# A helical minibinder against a Bacteroidota cold-shock protein

The starting design was an 88-residue minibinder that laid its third and fourth helices across the strands and adjoining loops of a cold-shock protein from Bacteroidota. All structures and binding effects described here were computed, and none was measured in a laboratory.

Target sequence: MTGVVFLFNKAKGFGFIIPSNGDKEVFFESTECQPGIDQGDKVSFYICKENNVELAKMIKPLSIDNELPRRRAAGYQ

Starting design: QVEELIEEIARLTEEMFRNREAARRFLEMVRNMFAAAREEEDEEERRRLIIQLATRLVSFLRRQARNPRDRRIAQRIVQLIFDLLDQQ

In silico complex, binder last:
């Protein structure tokens, strides 16, 4: 699955991802992230269901070969 | 410190929400989450409950956000809710 990190509180070690398919937001812990992931980043992930709770795991940066100019545009805002 | 966080959450909610009824419902959901978390003595069950309820709160906030400013306010509200949970 893919999505965008809606919120990431690194100090507390948690966040929420908005799935690209329009599904509900998914909670994650920072321990599931590869280094360098921040709020606003595009990511790939799995949804794991543990004790009736959905968690995002194996959170990795999405390939950005096709999106290089996007980062520069955000920097001008 | 706890009272300051509660007041800030309420102020930001009133700033972001256009509809008073929706704002009141959101703040009630927040209060219900804290009440439920306080009643649960098992730490693993409390964590699971918080994740479930916080996810619903985030979803509710996102449906209310209509522009980038609202989105930033929603993000701050979520941060403050978790700050308040840490004070418990």
């Amino acid at each position: 699955m893919t999505g965008v990190v809606f919120l990431f509180n690194k100090a507390k070690g948690f966040g929420f991802i908005i799935p690209s398919n329009g599904d509900k937001e998914v909670f994650f812990e920072s321990t599931e992230c590869q280094p360098g992931i921040d709020q606003g980043d595009k990511v790939s992930f799995y949804i794991c269901k543990e004790n009736n709770v959905e968690l995002a795991k194996m959170i990795k940066p999405l390939s950005i070969d096709n999106e290089l100019p996007r980062r520069r545009a955000a920097g001008y805002q | 410190q706890v009272e300051e966080l509660i007041e800030e959450i309420a102020r930001l909610t009133e700033e972001m929400f256009r509809n008073r009824e929706a704002a009141r419902r959101f703040l009630e959901m927040v209060r219900n989450m804290f009440a439920a978390a306080r009643e649960e003595e098992d730490e693993e069950e409390r964590r699971r409950l918080i994740i479930q309820l916080a996810t619903r709160l985030v979803s509710f906030l996102r449906r209310q956000a209509r522009n980038p400013r609202d989105r930033r306010i929603a993000q701050r509200i979520v941060q403050l809710i978790f700050d308040l949970l840490d004070q418990q």

Helix 3 ran from the target's V53, L55 and F27 across F16 to F6 and I18, forming salt bridges with E29 and E25. Helix 4 covered the target's F6, L7 and F14, hydrogen-bonded to N9 and Q39, and paired with K12. Each trial changed the incumbent, meaning the best design so far, and was compared with it.

## Helix 4 over the target's F6 and F14

Trial 1 combined R71Q and Q75A. Both original residues rested against the target's F6, and Q75 also hydrogen-bonded to the F6 backbone and to Q39. The pair was predicted to be deleterious. Q71 still met F6, but A75 only grazed the target's L7 and Q39. The lost hydrogen bonds were a likely cost, although the two changes were not separated.

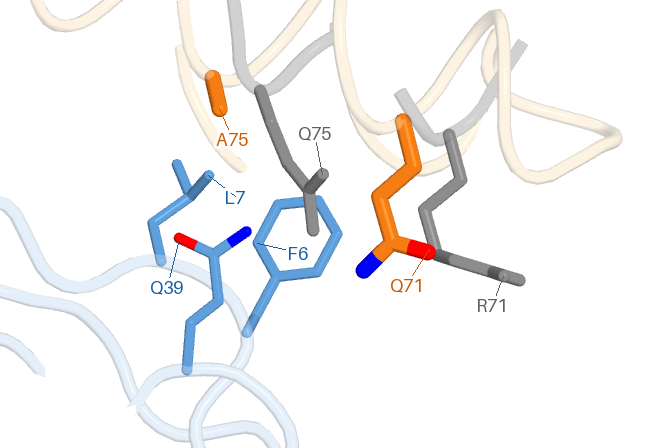
R71Q and Q75A near the target's F6, L7 and Q39, with old side chains gray, new ones orange and target residues blue. Only one of the repeated predictions is pictured each time, with dashes for its possible hydrogen bonds; the text goes by what most predictions agree on, which may be fewer bonds.

In trial 2, F82Y added a hydroxyl to the ring that lay against the target's F14. Predicted binding was greatly reduced. Y82 kept that contact, so the contacts did not explain the loss. The hydroxyl may have been partly shielded from water without finding a partner.

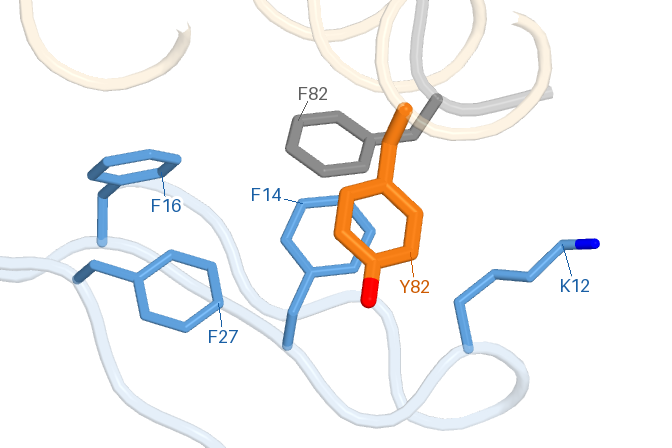
F82Y beside the target's K12, F14, F16 and F27.

## The hydrophobic patch and the helix 4 amides

Trial 3 made I51T and Q52M on helix 3. I51 had nestled among the target's F27, V53 and L55, while Q52 hydrogen-bonded to the backbone of the target's N52. The result was inferior by the score. The smaller, more polar T51 no longer reached the target's L55, and M52 made no lasting contact. Either loss could have been responsible.

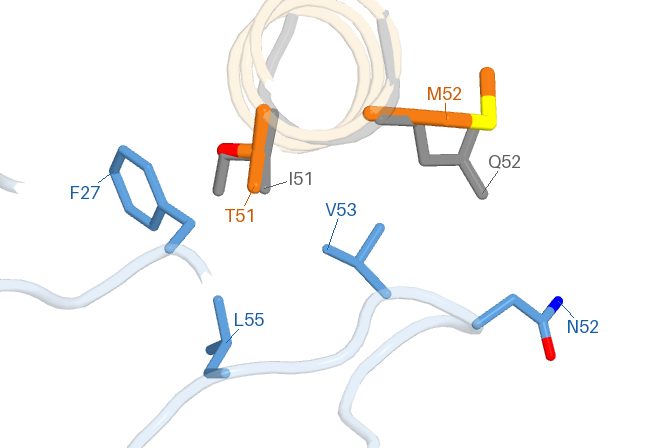
I51T and Q52M with the target's F27, N52, V53 and L55.

Trial 4 tested Q75L, replacing the amide that bonded to the target's F6 backbone and Q39. This was predicted to be strongly deleterious. L75 leaned on the target's F6 and L7, but a leucine side chain cannot hydrogen-bond. Nonpolar contact alone apparently did not suffice here.

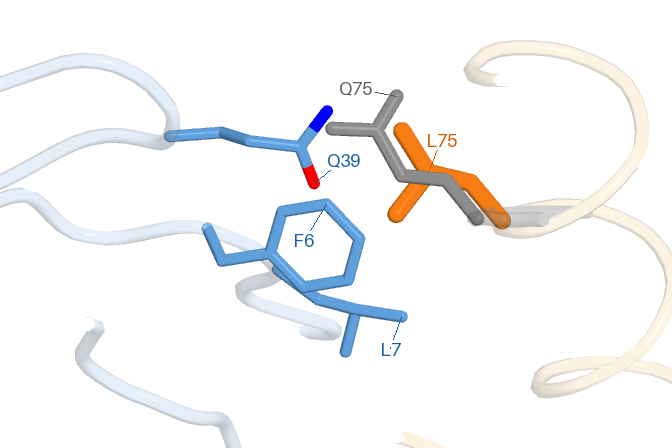
Q75L next to the target's F6, L7 and Q39.

Trial 5 paired T55A with Q79P. The binder's T55 had brushed the target's F16, E25 and F27, and Q79 had contacted L7 and N9, with a hydrogen bond to the latter. Predicted binding was sharply reduced. A55 only skimmed F16, and P79 hardly reached N9. Proline also lacks a backbone NH and may have distorted helix 4, though its effect was not isolated.

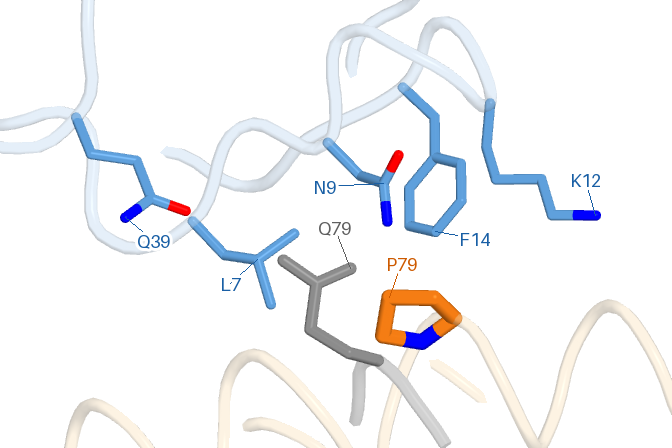
Q79P with the target's L7, N9, K12, F14 and Q39.

## Nonpolar contacts on both helices

In trial 6, F82K put a flexible, charged side chain in place of the ring touching the target's F14. The variant was far inferior by the score, and the complex could not be modelled with confidence. Together with the tyrosine result, this suggested that the site favored a wholly nonpolar side chain.

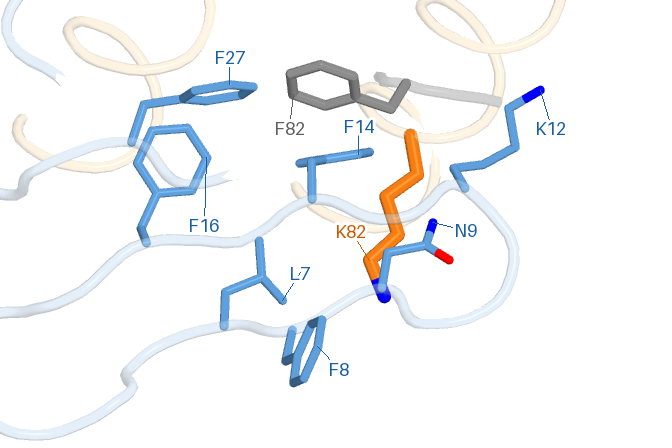
F82K with the target's L7, N9, K12, F14 and F16 among the residues drawn.

Trial 7 introduced I51E where isoleucine had filled the target's F27, V53 and L55 patch. Predicted binding was heavily reduced, and no reliable placement of the binder emerged. Burying a carboxylate among nonpolar groups, close to the target's acidic E29, would probably be costly.

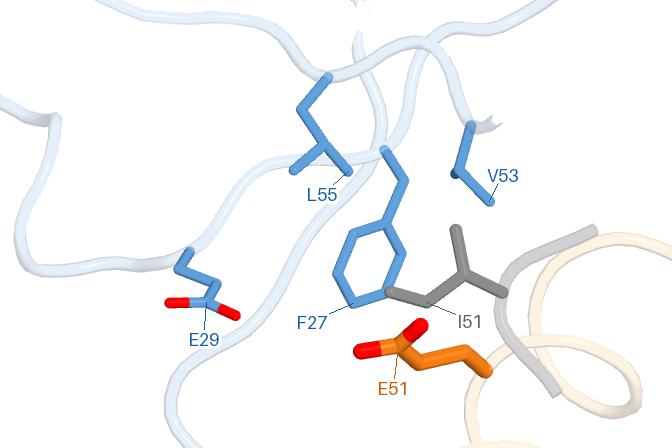
I51E facing the target's F27, E29, V53 and L55.

## Around the target's E25, and a binder loop

Trial 8 made S59H on helix 3, where serine had scarcely reached the target's E25. The change was predicted to be beneficial, and this design became the incumbent. H59 lay against the target's K24 and E25 and hydrogen-bonded to E25. The larger side chain seemed to span a gap while offering the carboxylate a donor.

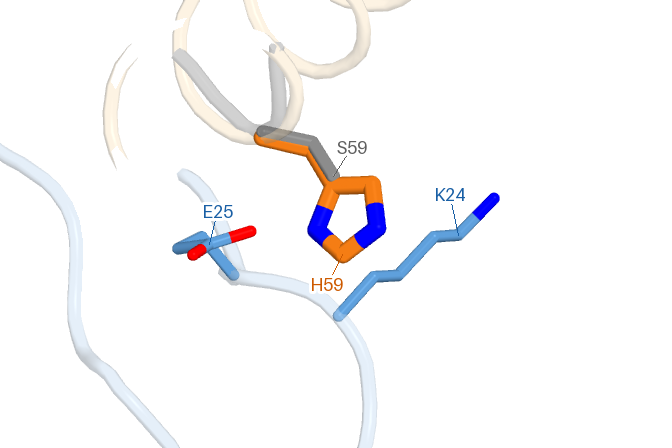
S59H beside the target's K24 and E25.

Trial 9 tried E41P at a binder loop residue with no consistent target contact. Predicted binding was essentially unchanged, and the incumbent stayed. P41 also remained clear of the target, and the loop presumably accommodated proline.

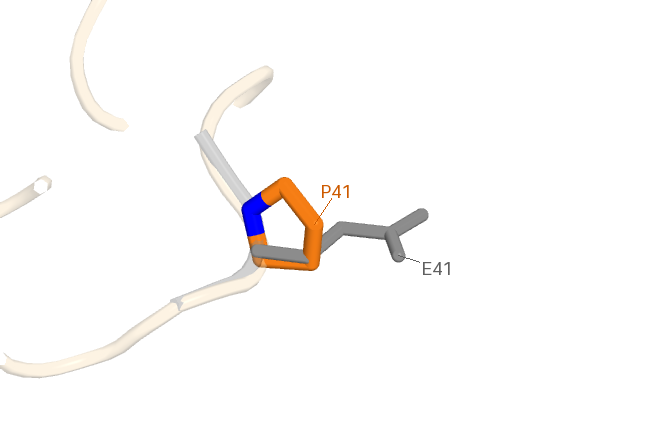
E41P, with no target residue near enough to be drawn.

In trial 10, R62Y replaced an arginine that rested on the target's F6, I18 and E25 and formed a salt bridge with E25. It was predicted to be neutral and was not kept. Y62 retained F6 and I18 but lost E25. The ring's nonpolar contact may have offset the missing salt bridge.

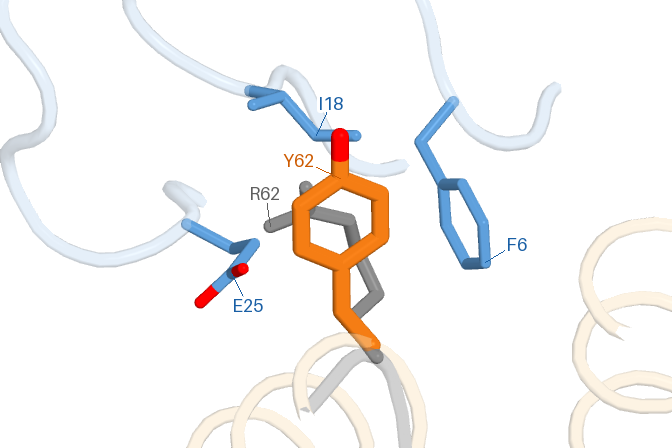
R62Y with the target's F6, I18 and E25.

## Polar contacts at the edges

Trial 11 combined R48A and Q79N. R48 had lain against the target's N51 and V53. In the incumbent, Q79 touched the target's L7 but lacked its earlier bond to N9. The pair was superior by the score, and both changes joined H59 in the new incumbent. A48 made only glancing contact, while N79 hydrogen-bonded to N9. The shorter amide may have been better placed, but removing the arginine could also have helped.

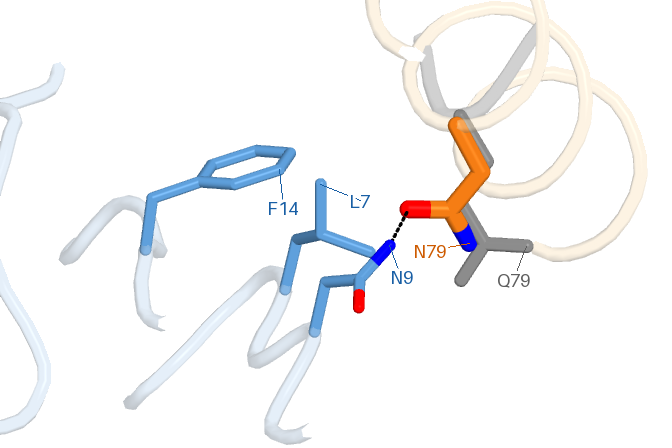
Q79N near the target's L7, N9 and F14.

Trial 12 brought together Q75H and F82Y. Q75 had touched the target's F6 and L7 while bonding to the F6 backbone and Q39, and F82 had sat against F14. The combination was predicted to be highly deleterious. H75 preserved the glutamine's contacts, and Y82 touched the target's K12 as well as F14. The contacts gave no clear cause, but F82Y alone had fared poorly, so histidine could not be judged separately.

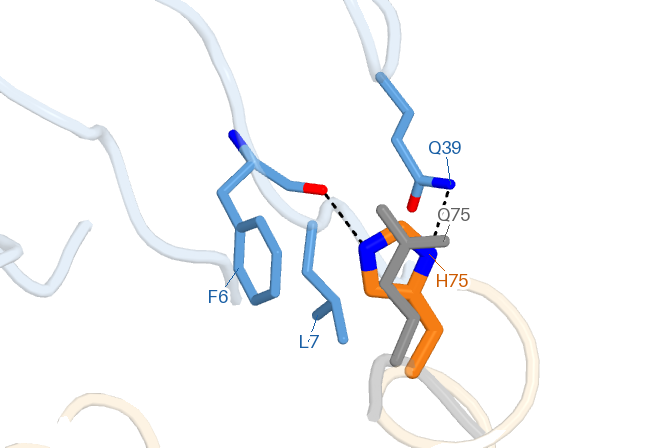
Q75H with the target's F6, L7 and Q39.

## The aromatic face and the target's K12

Trial 13 paired R62V with F82Y, altering the arginine on the target's F6, I18 and E25 and the ring on F14. Predicted binding was reduced. V62 kept those neighbors without the salt bridge, and Y82 again met K12 and F14. Since trial 10 had tolerated losing that bridge, the tyrosine at 82 was a plausible cause, though valine may have contributed.

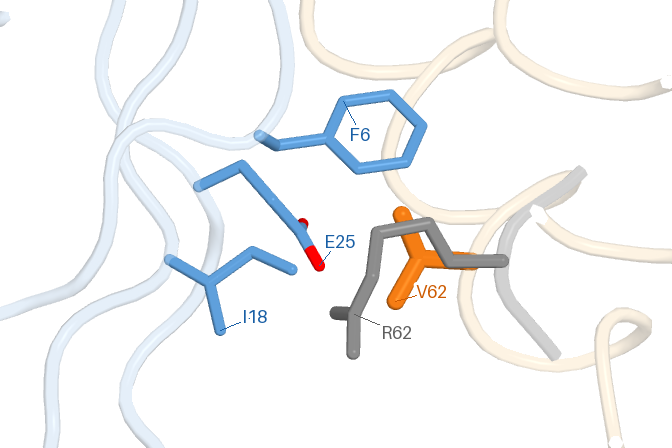
R62V beside the target's F6, I18 and E25.

Trial 14 made A54L, enlarging a helix 3 residue that had only grazed the target's F16. The design was inferior by the score, even though L54 now pressed against F16. The contacts did not account for this, but the extra bulk may have crowded the fit.

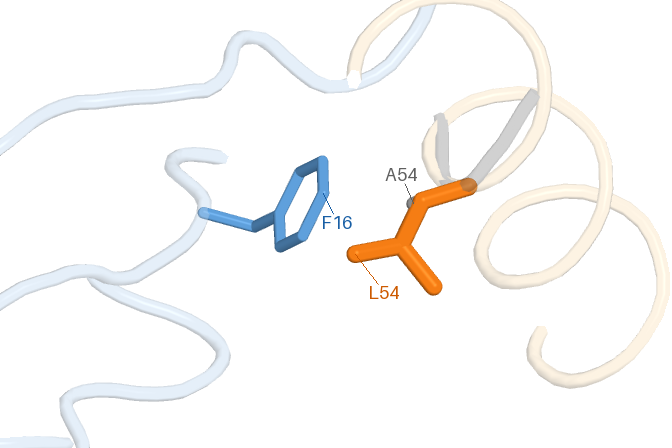
A54L opposite the target's F16.

In trial 15, A54L accompanied F82Y, changing the light contact with the target's F16 and the ring contact with F14. The pair was predicted to be deleterious. L54 met F16, and Y82 met K12 and F14. Each change had lost on its own, and any crowding or poorly accommodated hydroxyl apparently persisted.

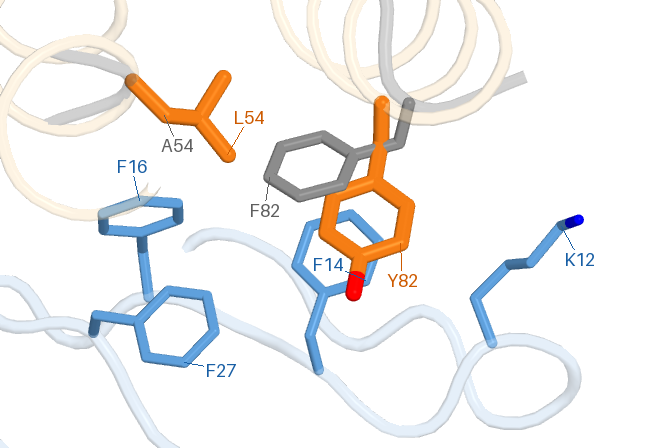
A54L and F82Y with the target's K12, F14, F16 and F27.

Trial 16 reversed a charge with D86R, where aspartate had formed a salt bridge with the target's K12. Predicted binding was much reduced. R86 still touched K12, but attraction had probably given way to repulsion between positive charges.

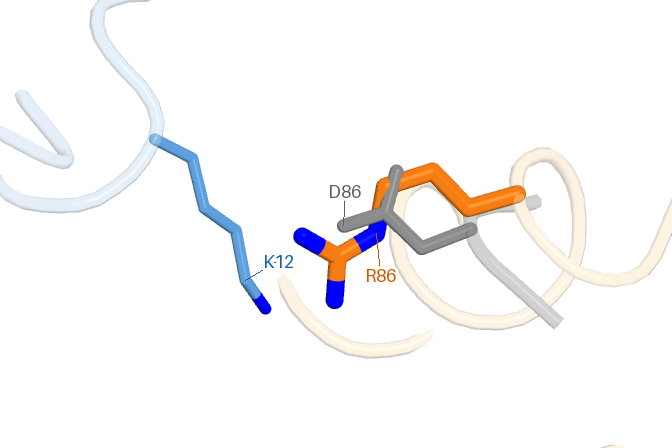
D86R next to the target's K12.

## The whole interface

The best design came from trial 11 and carried R48A, S59H and Q79N. It was far superior to the start by the score, and its interface was predicted with confidence.

Final design: QVEELIEEIARLTEEMFRNREAARRFLEMVRNMFAAAREEEDEEERRALIIQLATRLVHFLRRQARNPRDRRIAQRIVNLIFDLLDQQ

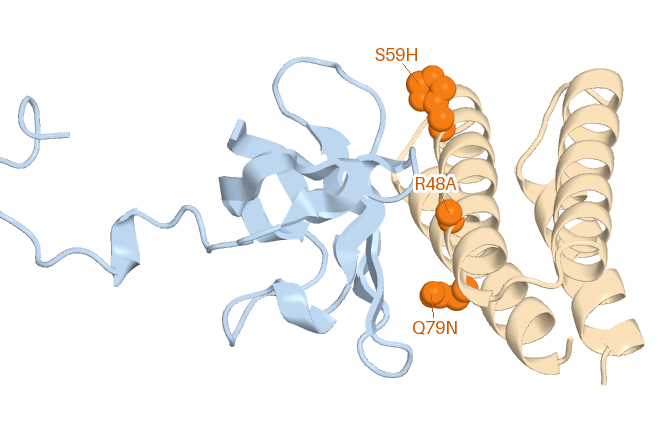
The final complex, with the target pale blue, the binder pale orange and side chains that differ from the start shown as orange spheres.

The predictions favored nonpolar side chains on the target's hydrophobic face: isoleucine at binder position 51 against F27, V53 and L55, and phenylalanine at 82 against F14. The binder's T55, V58 and V78 covered the target's F16, F6 and L7. Position 62 accepted arginine or tyrosine over F6 and I18.

Around that core, the predictions favored matched polar partners: glutamine at 75 for the target's F6 backbone and Q39, histidine at 59 for E25, and aspartate at 86, alongside D83, for K12. Asparagine at 79, facing N9, was favored in combination with alanine at 48. They argued against burying charge at 51 or 82, tyrosine at 82, leucine at 54 or 75, a positive charge at 86 and, less certainly, proline within helix 4.